Scientist: The target is the VapC45 PIN like domain-containing protein from Microbacterium: MTDPRFFVDRSLGGKVIARLLRADGWDIVTMREFYGRAGDRMNDVPWITEQARLGHAILSCDGMILSNPLERAAISDYAARAFVLPTSQMTGPEQAARFIRHRAAIHDRATADSPAGFVVYESRLSRVLP

The starting antibody Fv, with heavy (HC) and light (LC) chains each numbered sequentially, is: VH: QVQLQESGPGLVKPSETLSLTCAVSGYSVSSLGMLGWIRQPPGKGLEWIGSIINLGITSYNPSLKSRVTISVDTSKNQFSLKLSSVTAADTAVYYCAGEGKRSFGIDNWGQGTLVTVSS VL: QSVLTQPPSVSAAPGQKVTISCSGSSSNIGLSAVSWYQQLPGTAPKKLIYDNNKRPSGIPDRFSGSKSGTSATLGITGLQTGDEADYYCGTYERSFKEVFGGGTKLEIK

A model of the two together, with the target as the first chain:
């Protein structure tokens, strides 16, 4: 059993959240690290599909990936595990603290072999996919 | 039984376009995660040509990218390969291939069709 | 040259075992799961191992796979004359690019 790797999409605050999560022991790859500058304007379905096939879990603050029909289908069909913050208004340190607060639950859910989408509230994970 | 079957001309002249179709039977092309083409020159190894992922995302071998088009026709349950400006180096057995959405590895291979590029 | 490196050939007697190595990099084997394909003479390849170490239905357990770092290994025990074939490893690089090893010819002597 290997620890899950987390793909940090471009909606999250770049280098700050990656640094803080790595300091907490998370295995992180960012959109820019994986795709380079091509990731800046990449459509969501391609990267969701690829990261899911690689077994990477997804960290985001873009709720549209859980609500738009094509992105939902990519999550479902390719068994992505996505963890999305409820707002885009958090600073990088606040984003990291929120994910770290739920470290054990997120790591447990990220190793599942079935599709999942969660909203990461302050005191709970709320499953919204399926 | 689920099958993939290549079809197309076995002989193509240099500088022309190699065109192949893969017919899928036993399940829908939409149920496959990746639809791809692989070739094997006589006596040599496998070379990936390109794939369509999720019925719309294309990825091509960089060494062939400018010459390759792969497309899918869901109404006919088929997908196709076009390779333009062929030379003798494109002589190979061409396989179509299908891969599921949840695991790595090509689940189904066509039987292969030899395409010879010759004047 | 193939992106993934395999020995060109291996040989062993019936009943013995062999291993076939597949050497790659952090951008392929270190990134993605490895599959193995068997190509019997005159036939299309078929999936032998997927997701590093899993067998499709119908593949006997004398075929095994493993992955460590940027390398993968196919193991075959209880060798039979029908195992004489070419064996390929395969995996993915970024942007859905598929890569194969050069192939290993297994001879049963």
């Amino acid at each position: 059993m290997t620890d899950p790797r987390f793909f940090v999409d471009r909606s999250l605050g770049g280098k700050v959240i990656a640094r803080l999560l790595r300091a907490d022991g998370w295995d992180i790859v960012t959109m820019r690290e994986f795709y380079g500058r091509a990731g800046d304007r990449m459509n969501d379905v391609p990267w969701i599909t690829e990261q899911a096939r690689l077994g990477h879990a997804i960290l985001s603050c873009d709720g549209m990936i859980l609500s738009n029909p094509l992105e939902r289908a990519a999550i479902s069909d390719y068994a992505a595990r996505a963890f999305v913050l409820p707002t885009s208004q958090m600073t990088g340190p606040e984003q990291a603290a929120r994910f770290i607060r739920h470290r054990a639950a997120i790591h447990d859910r990220a190793t599942a072999d079935s599709p999942a989408g969660f909203v990461v509230y302050e005191s709970r994970l709320s499953r919204v996919l399926p | 039984q689920v099958q993939l079957q290549e079809s197309g001309p076995g002989l193509v002249k240099p500088s022309e376009t190699l065109s192949l179709t893969c017919a899928v039977s036993g399940y829908s092309v939409s149920s496959l995660g990746m639809l791809g083409w692989i070739r094997q020159p006589p006596g040599k190894g496998l070379e990936w040509i390109g794939s369509i992922i999720n019925l719309g995302i294309t990825s091509y071998n960089p060494s062939l990218k400018s010459r390759v088009t792969i497309s899918v026709d869901t109404s006919k349950n088929q997908f196709s390969l076009k390779l333009s400006s062929v030379t003798a180096a494109d002589t190979a057995v061409y396989y179509c291939a299908g891969e599921g959405k949840r695991s790595f590895g090509i689940d189904n291979w066509g039987q292969g069709t030899l395409v010879t590029v010759s004047s | 040259q193939s992106v993934l490196t395999q020995p060109p050939s291996v040989s062993a007697a019936p009943g013995q075992k062999v291993t076939i190595s597949c050497s790659g990099s952090s951008s392929n084997i270190g990134l993605s799961a490895v599959s193995w394909y068997q190509q019997l003479p005159g036939t299309a390849p078929k999936k032998l191992i997927y997701d590093n170490n899993k067998r499709p239905s119908g593949i006997p357990d004398r075929f095994s796979g493993s992955k460590s770092g940027t390398s993968a290994t196919l193991g075959i025990t209880g060798l039979q004359t029908g195992d004489e074939a070419d064996y390929y490893c395969g995996t993915y690089e970024r942007s859905f690019k598929e890569v194969f090893g050069g192939g290993t010819k297994l001879e049963i002597k």

Colleague: Every structure and binding outcome discussed here is a computational prediction rather than a measurement.

Scientist: What happens with glutamate in place of LC Phe96, which rests against target Thr49, Glu50 and Arg53?

Colleague: It is predicted to be strongly deleterious, and no reliable binding arrangement emerges. Removing the ring probably costs packing, while the new carboxylate may repel target Glu50. The starting antibody remains the working design.

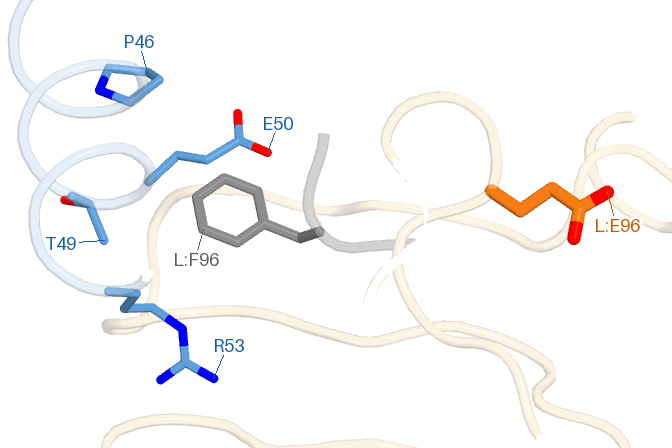
Glutamate (orange) in place of LC Phe96 (gray), overlaid on the earlier pose, with target Thr49, Glu50 and Arg53 (blue). Dashes in these pictures mark polar contacts in a single prediction; a bond that most other predictions lack is treated as absent in the text.

Scientist: HC Lys101 lies against target Asp77 and Tyr78, forming a salt bridge with the aspartate. What about asparagine in its place?

Colleague: That is a much poorer predicted binder, with no dependable pose. Asparagine is short and uncharged, so losing the salt bridge is a likely cause.

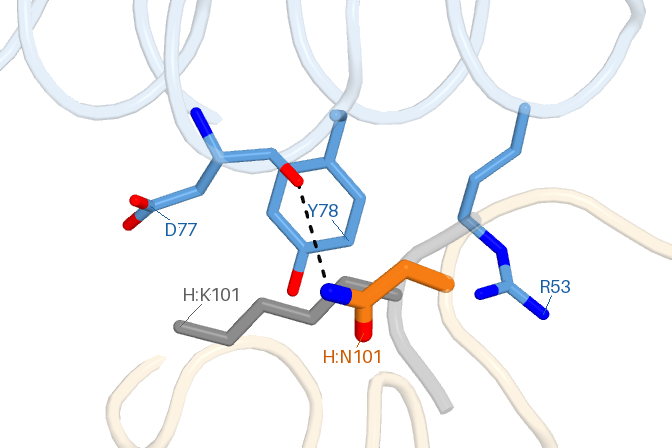
Asparagine in place of HC Lys101, with target Asp77 and Tyr78.

Scientist: And tyrosine in place of LC Leu31, which touches target Phe34 and Leu54?

Colleague: The modelled interaction gets much weaker. Tyrosine keeps target Phe34 and reaches Arg5 and His56, but leaves Leu54. Its larger ring may fit this hydrophobic patch poorly.

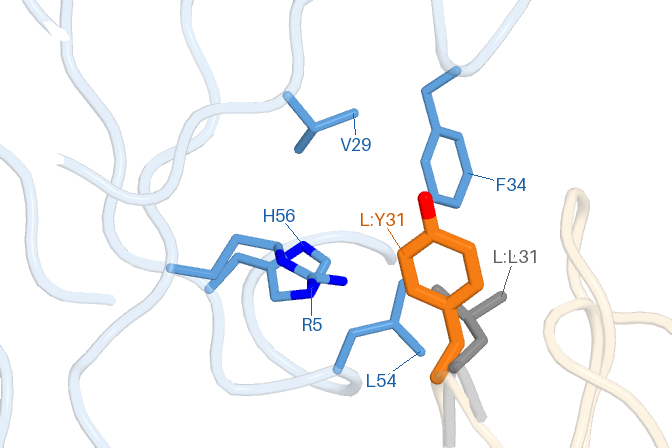
Tyrosine in place of LC Leu31, with target Arg5, Phe34, Leu54 and His56.

Scientist: What does tyrosine do in place of HC Glu99, the salt-bridge partner of target Arg53?

Colleague: It is predicted to destabilize the complex greatly, leaving the antibody's placement uncertain. Lost charge pairing, added bulk or both could be responsible.

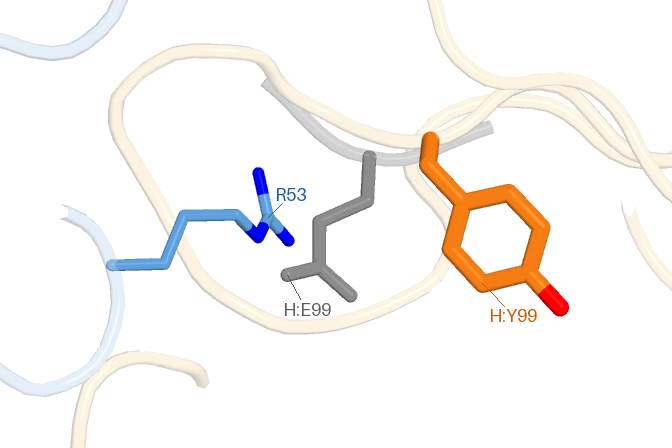
Tyrosine in place of HC Glu99, with target Arg53.

Scientist: HC Phe104 sits against target Arg53 and Leu54. How does asparagine fare in its place?

Colleague: This mutation is predicted to be beneficial and enters the working design. Asparagine hydrogen-bonds to both the backbone and side chain of target Arg53. In this pose, those bonds seem worth more than the ring's packing.

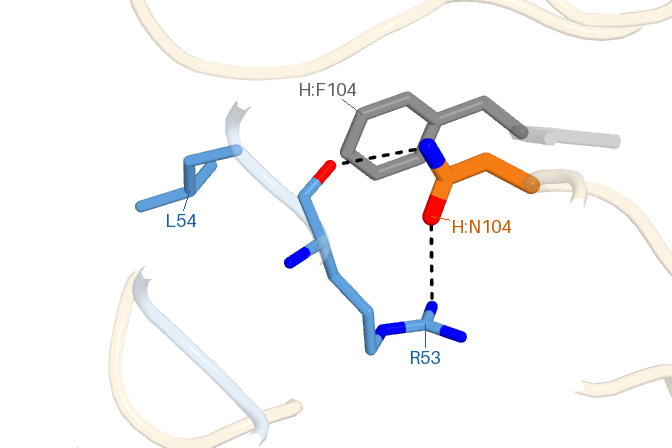
Asparagine in place of HC Phe104, with target Arg53 and Leu54.

Scientist: What about glycine in place of LC Ser95, whose backbone hydrogen-bonds to target Glu50?

Colleague: The modelled interaction gets stronger, so glycine is kept. The bond survives, since it needs no serine side chain, and LC Arg94 now touches target Tyr35. Glycine's flexibility may help the loop settle.

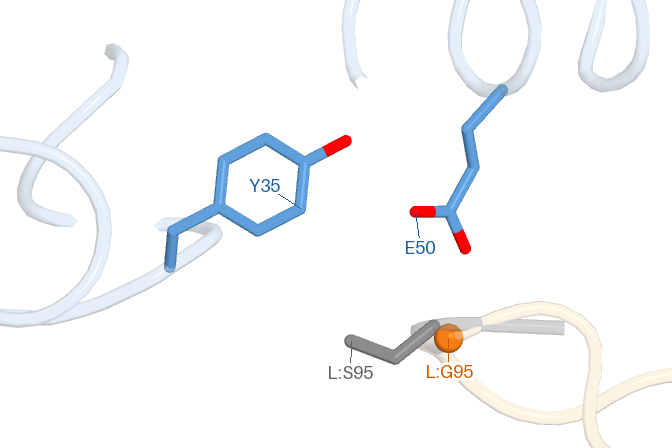
Glycine in place of LC Ser95, with target Tyr35 and Glu50.

Scientist: The next step puts tyrosine in place of HC Gly33, leucine in place of HC Asn104, threonine in place of LC Arg94 and valine in place of LC Gly95. The old residues hydrogen-bond to target Tyr78, Arg53, Phe34 and Glu50, respectively. What follows?

Colleague: Together they make a far poorer predicted binder and are dropped. The pose shifts, and those hydrogen bonds disappear. Tyrosine lies against target Arg53 and Tyr78, and leucine against Arg53, while threonine and valine only graze the target. Packing apparently cannot replace the lost bonds, though no single mutation can be blamed.

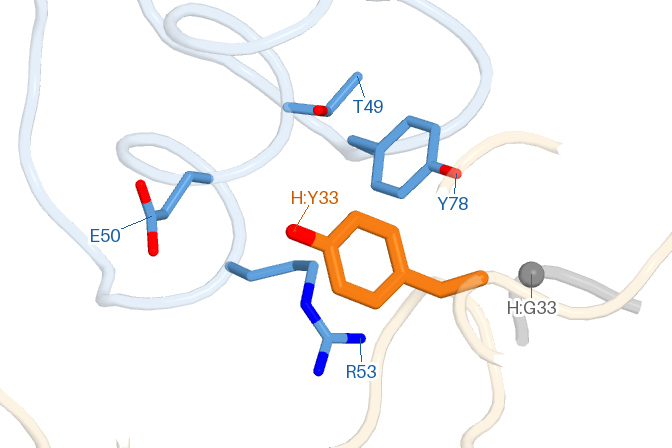
Tyrosine in place of HC Gly33, with target Arg53 and Tyr78.

Scientist: And valine in place of HC Ile57, which contacts target Pro46?

Colleague: That is predicted to be neutral, and isoleucine stays. Valine still reaches the proline. HC Asn54 gains hydrogen bonds to target Thr49 and Tyr78 while HC Gly33 loses its bond to that tyrosine, so the changes may cancel.

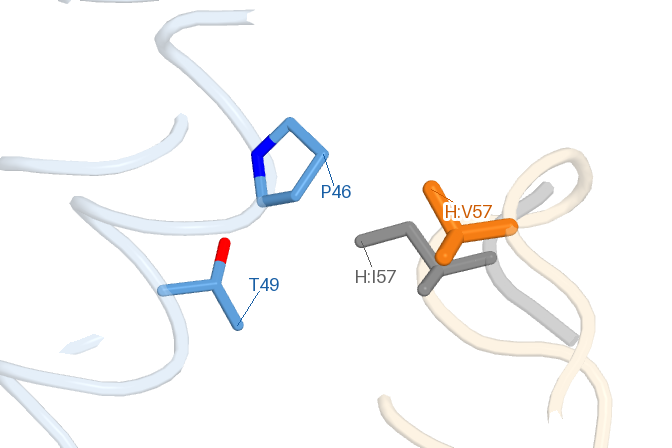
Valine in place of HC Ile57, with target Pro46 and Thr49.

Scientist: HC Leu32 makes no lasting contact with the target. What if phenylalanine takes its place?

Colleague: The modelled interaction is essentially unchanged, so leucine remains. Phenylalanine finds no steady partner either, which probably explains the tolerance.

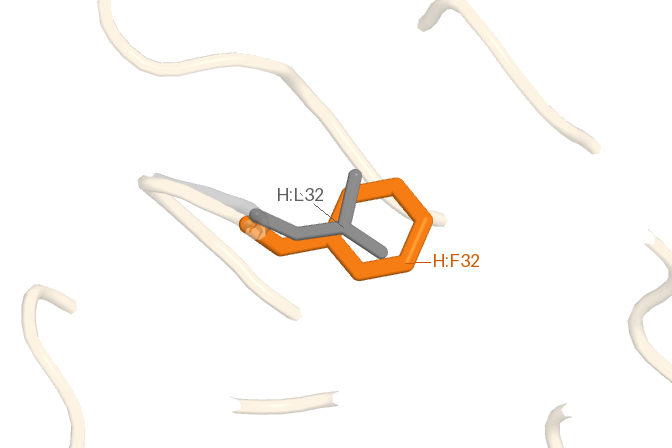
Phenylalanine in place of HC Leu32.

Scientist: Now take alanine in place of HC Met34, valine in place of HC Lys101, histidine in place of LC Gly95 and arginine in place of LC Phe96. On the target, the methionine brushes Arg53, the lysine pairs with Asp77, the glycine bonds to Glu50, and the phenylalanine covers Thr49, Glu50 and Arg53. What results?

Colleague: The combination is predicted to be severely deleterious and is discarded. No trustworthy pose remains. The individual effects cannot be separated, but HC Lys101 and LC Phe96 are plausible contributors, given their earlier single substitutions.

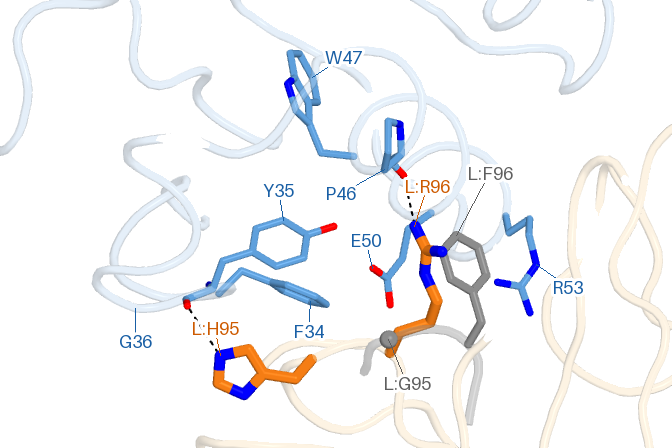
Arginine in place of LC Phe96 and histidine in place of LC Gly95, with target Tyr35, Glu50 and Arg53.

Scientist: How about glutamine in place of HC Asn54, which leans on target Tyr78?

Colleague: The modelled interaction gets weaker, and asparagine is retained. Glutamine only skims target Asp77 and Tyr78, suggesting that its extra methylene spoils a close fit.

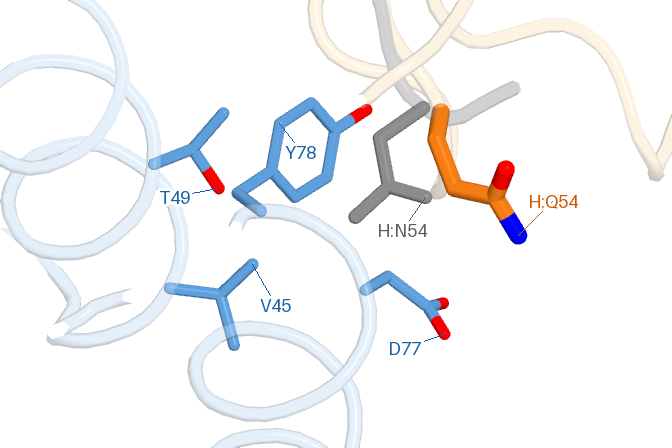
Glutamine in place of HC Asn54, with target Asp77 and Tyr78.

Scientist: HC Gly100 makes glancing contact with target Arg53. What does leucine do in its place?

Colleague: It is predicted to destabilize the complex and is left out. Leucine has no steady target contact. Some contacts form elsewhere, but HC Arg102 loses packing against target Asp77 and Tyr78, plus a hydrogen bond to the aspartate's backbone. The added side chain may distort the loop.

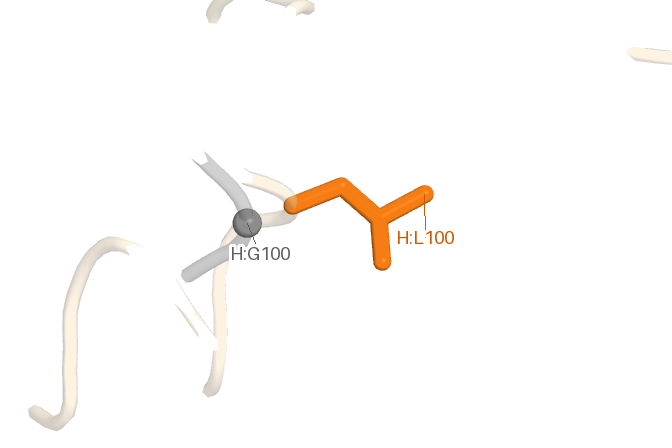
Leucine in place of HC Gly100.

Scientist: Returning to the contact with target Phe34 and Leu54, what about threonine in place of LC Leu31?

Colleague: This variant is a poorer predicted binder, so leucine stays. Threonine holds target Leu54 but loses Phe34, the reverse of tyrosine. Elsewhere, LC Phe96 gains a backbone hydrogen bond to target Glu50, and HC Asn104 loses a bond to target Arg53. Leucine seems suited to spanning both hydrophobic residues.

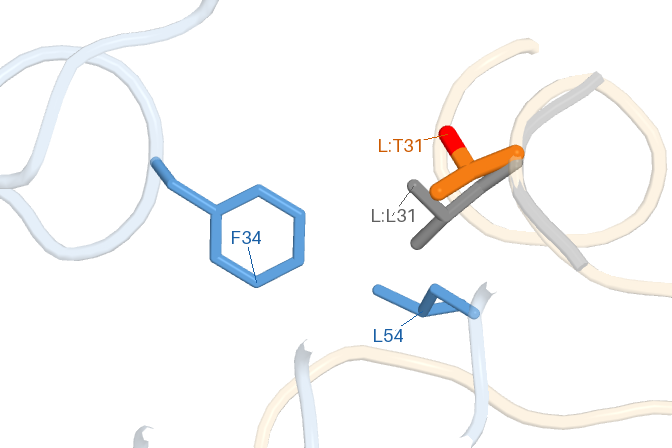
Threonine in place of LC Leu31, with target Phe34 and Leu54.

Scientist: Another step puts glutamine in place of HC Met34, leucine in place of HC Ile53, phenylalanine in place of HC Asn104 and arginine in place of LC Ala33. On the target, the methionine grazes Arg53, the isoleucine grazes Thr49 and Tyr78, and the asparagine bonds to Arg53. The alanine has no steady contact. How does that fare?

Colleague: The set is predicted to stabilize the complex and becomes the working design. In a shifted pose, glutamine hydrogen-bonds to target Arg53, leucine meets target Arg53 and Tyr78, and the restored phenylalanine now covers target Tyr78 and Ala79. The new arginine bonds to the backbone of target Ala52 and Arg53, though it approaches the like-charged Arg81. HC Glu99 loses its salt bridge. The gains presumably outweigh these costs, but the credit belongs to the whole set.

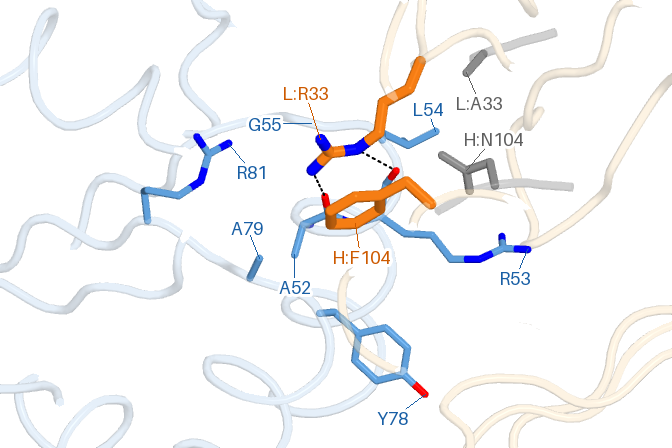
Arginine in place of LC Ala33 and phenylalanine in place of HC Asn104, with target Ala52, Arg53, Tyr78, Ala79 and Arg81.

Scientist: What about methionine in place of HC Gln34, tyrosines in place of HC Leu53 and HC Asn54, and asparagine in place of LC Ser32? On the target, the old residues respectively bond to Arg53, touch Arg53 and Tyr78, bond to Asp77 and Tyr78, and touch Leu54.

Colleague: The modelled interaction gets far weaker, and the working design stands. Methionine makes no lasting contact, HC Tyr53 keeps only target Arg53, and HC Phe104 leaves target Tyr78 and Ala79. HC Tyr54 still bonds to target Asp77, LC Asn32 still touches target Leu54, and HC Glu99 regains its salt bridge. Adjacent tyrosines may crowd the site, but no mutation is isolated.

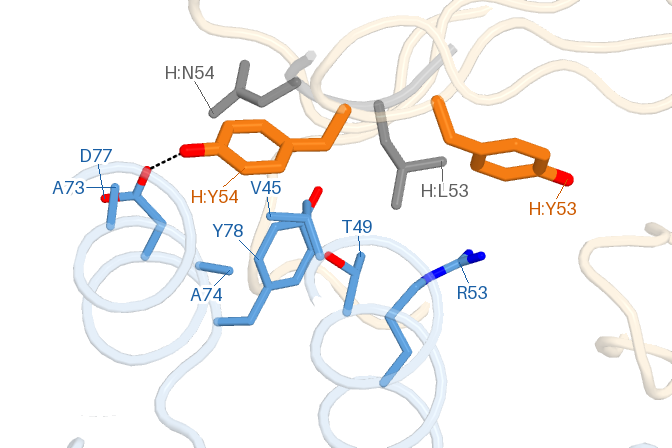
Tyrosines in place of HC Asn54 and HC Leu53, with target Arg53, Asp77 and Tyr78.

Scientist: Which design is best overall?

Colleague: The one carrying HC Gln34, HC Leu53, LC Arg33 and LC Gly95, with the original HC Phe104 restored. It is a far better predicted binder than the start, with a confidently modelled interface: VH: QVQLQESGPGLVKPSETLSLTCAVSGYSVSSLGQLGWIRQPPGKGLEWIGSILNLGITSYNPSLKSRVTISVDTSKNQFSLKLSSVTAADTAVYYCAGEGKRSFGIDNWGQGTLVTVSS VL: QSVLTQPPSVSAAPGQKVTISCSGSSSNIGLSRVSWYQQLPGTAPKKLIYDNNKRPSGIPDRFSGSKSGTSATLGITGLQTGDEADYYCGTYERGFKEVFGGGTKLEIK

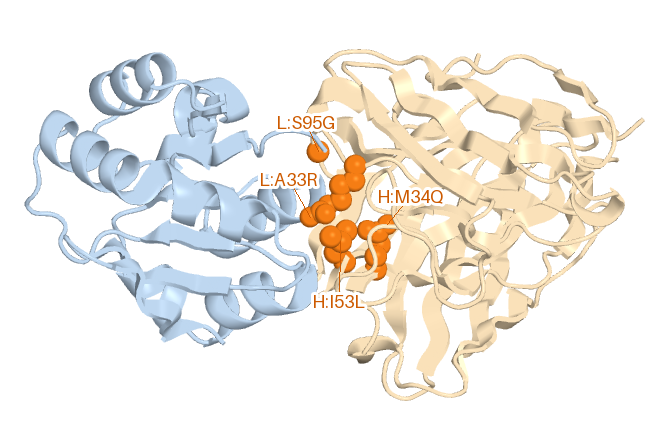
The final complex, with the target pale blue, the binder pale orange and side chains that differ from the start as orange spheres.

Scientist: What does this target want from a binder?

Colleague: The predictions favor polar partners for target Arg53, supplied here by HC Gln34 and LC Glu98, and a positive partner for target Asp77 in HC Lys101, with HC Arg102 holding the nearby target backbone. They favor hydrophobic side chains that fit closely: LC Leu31 across target Phe34 and Leu54, LC Phe96 over target Thr49 and Glu50, and, in the final pose, HC Leu53 and HC Phe104 around target Tyr78. Glycine suits HC position 100 and LC position 95, and a short amide suits HC position 54. They disfavor replacing LC Phe96 with a charge, neutralizing HC Lys101, and adding bulk at those small loop residues.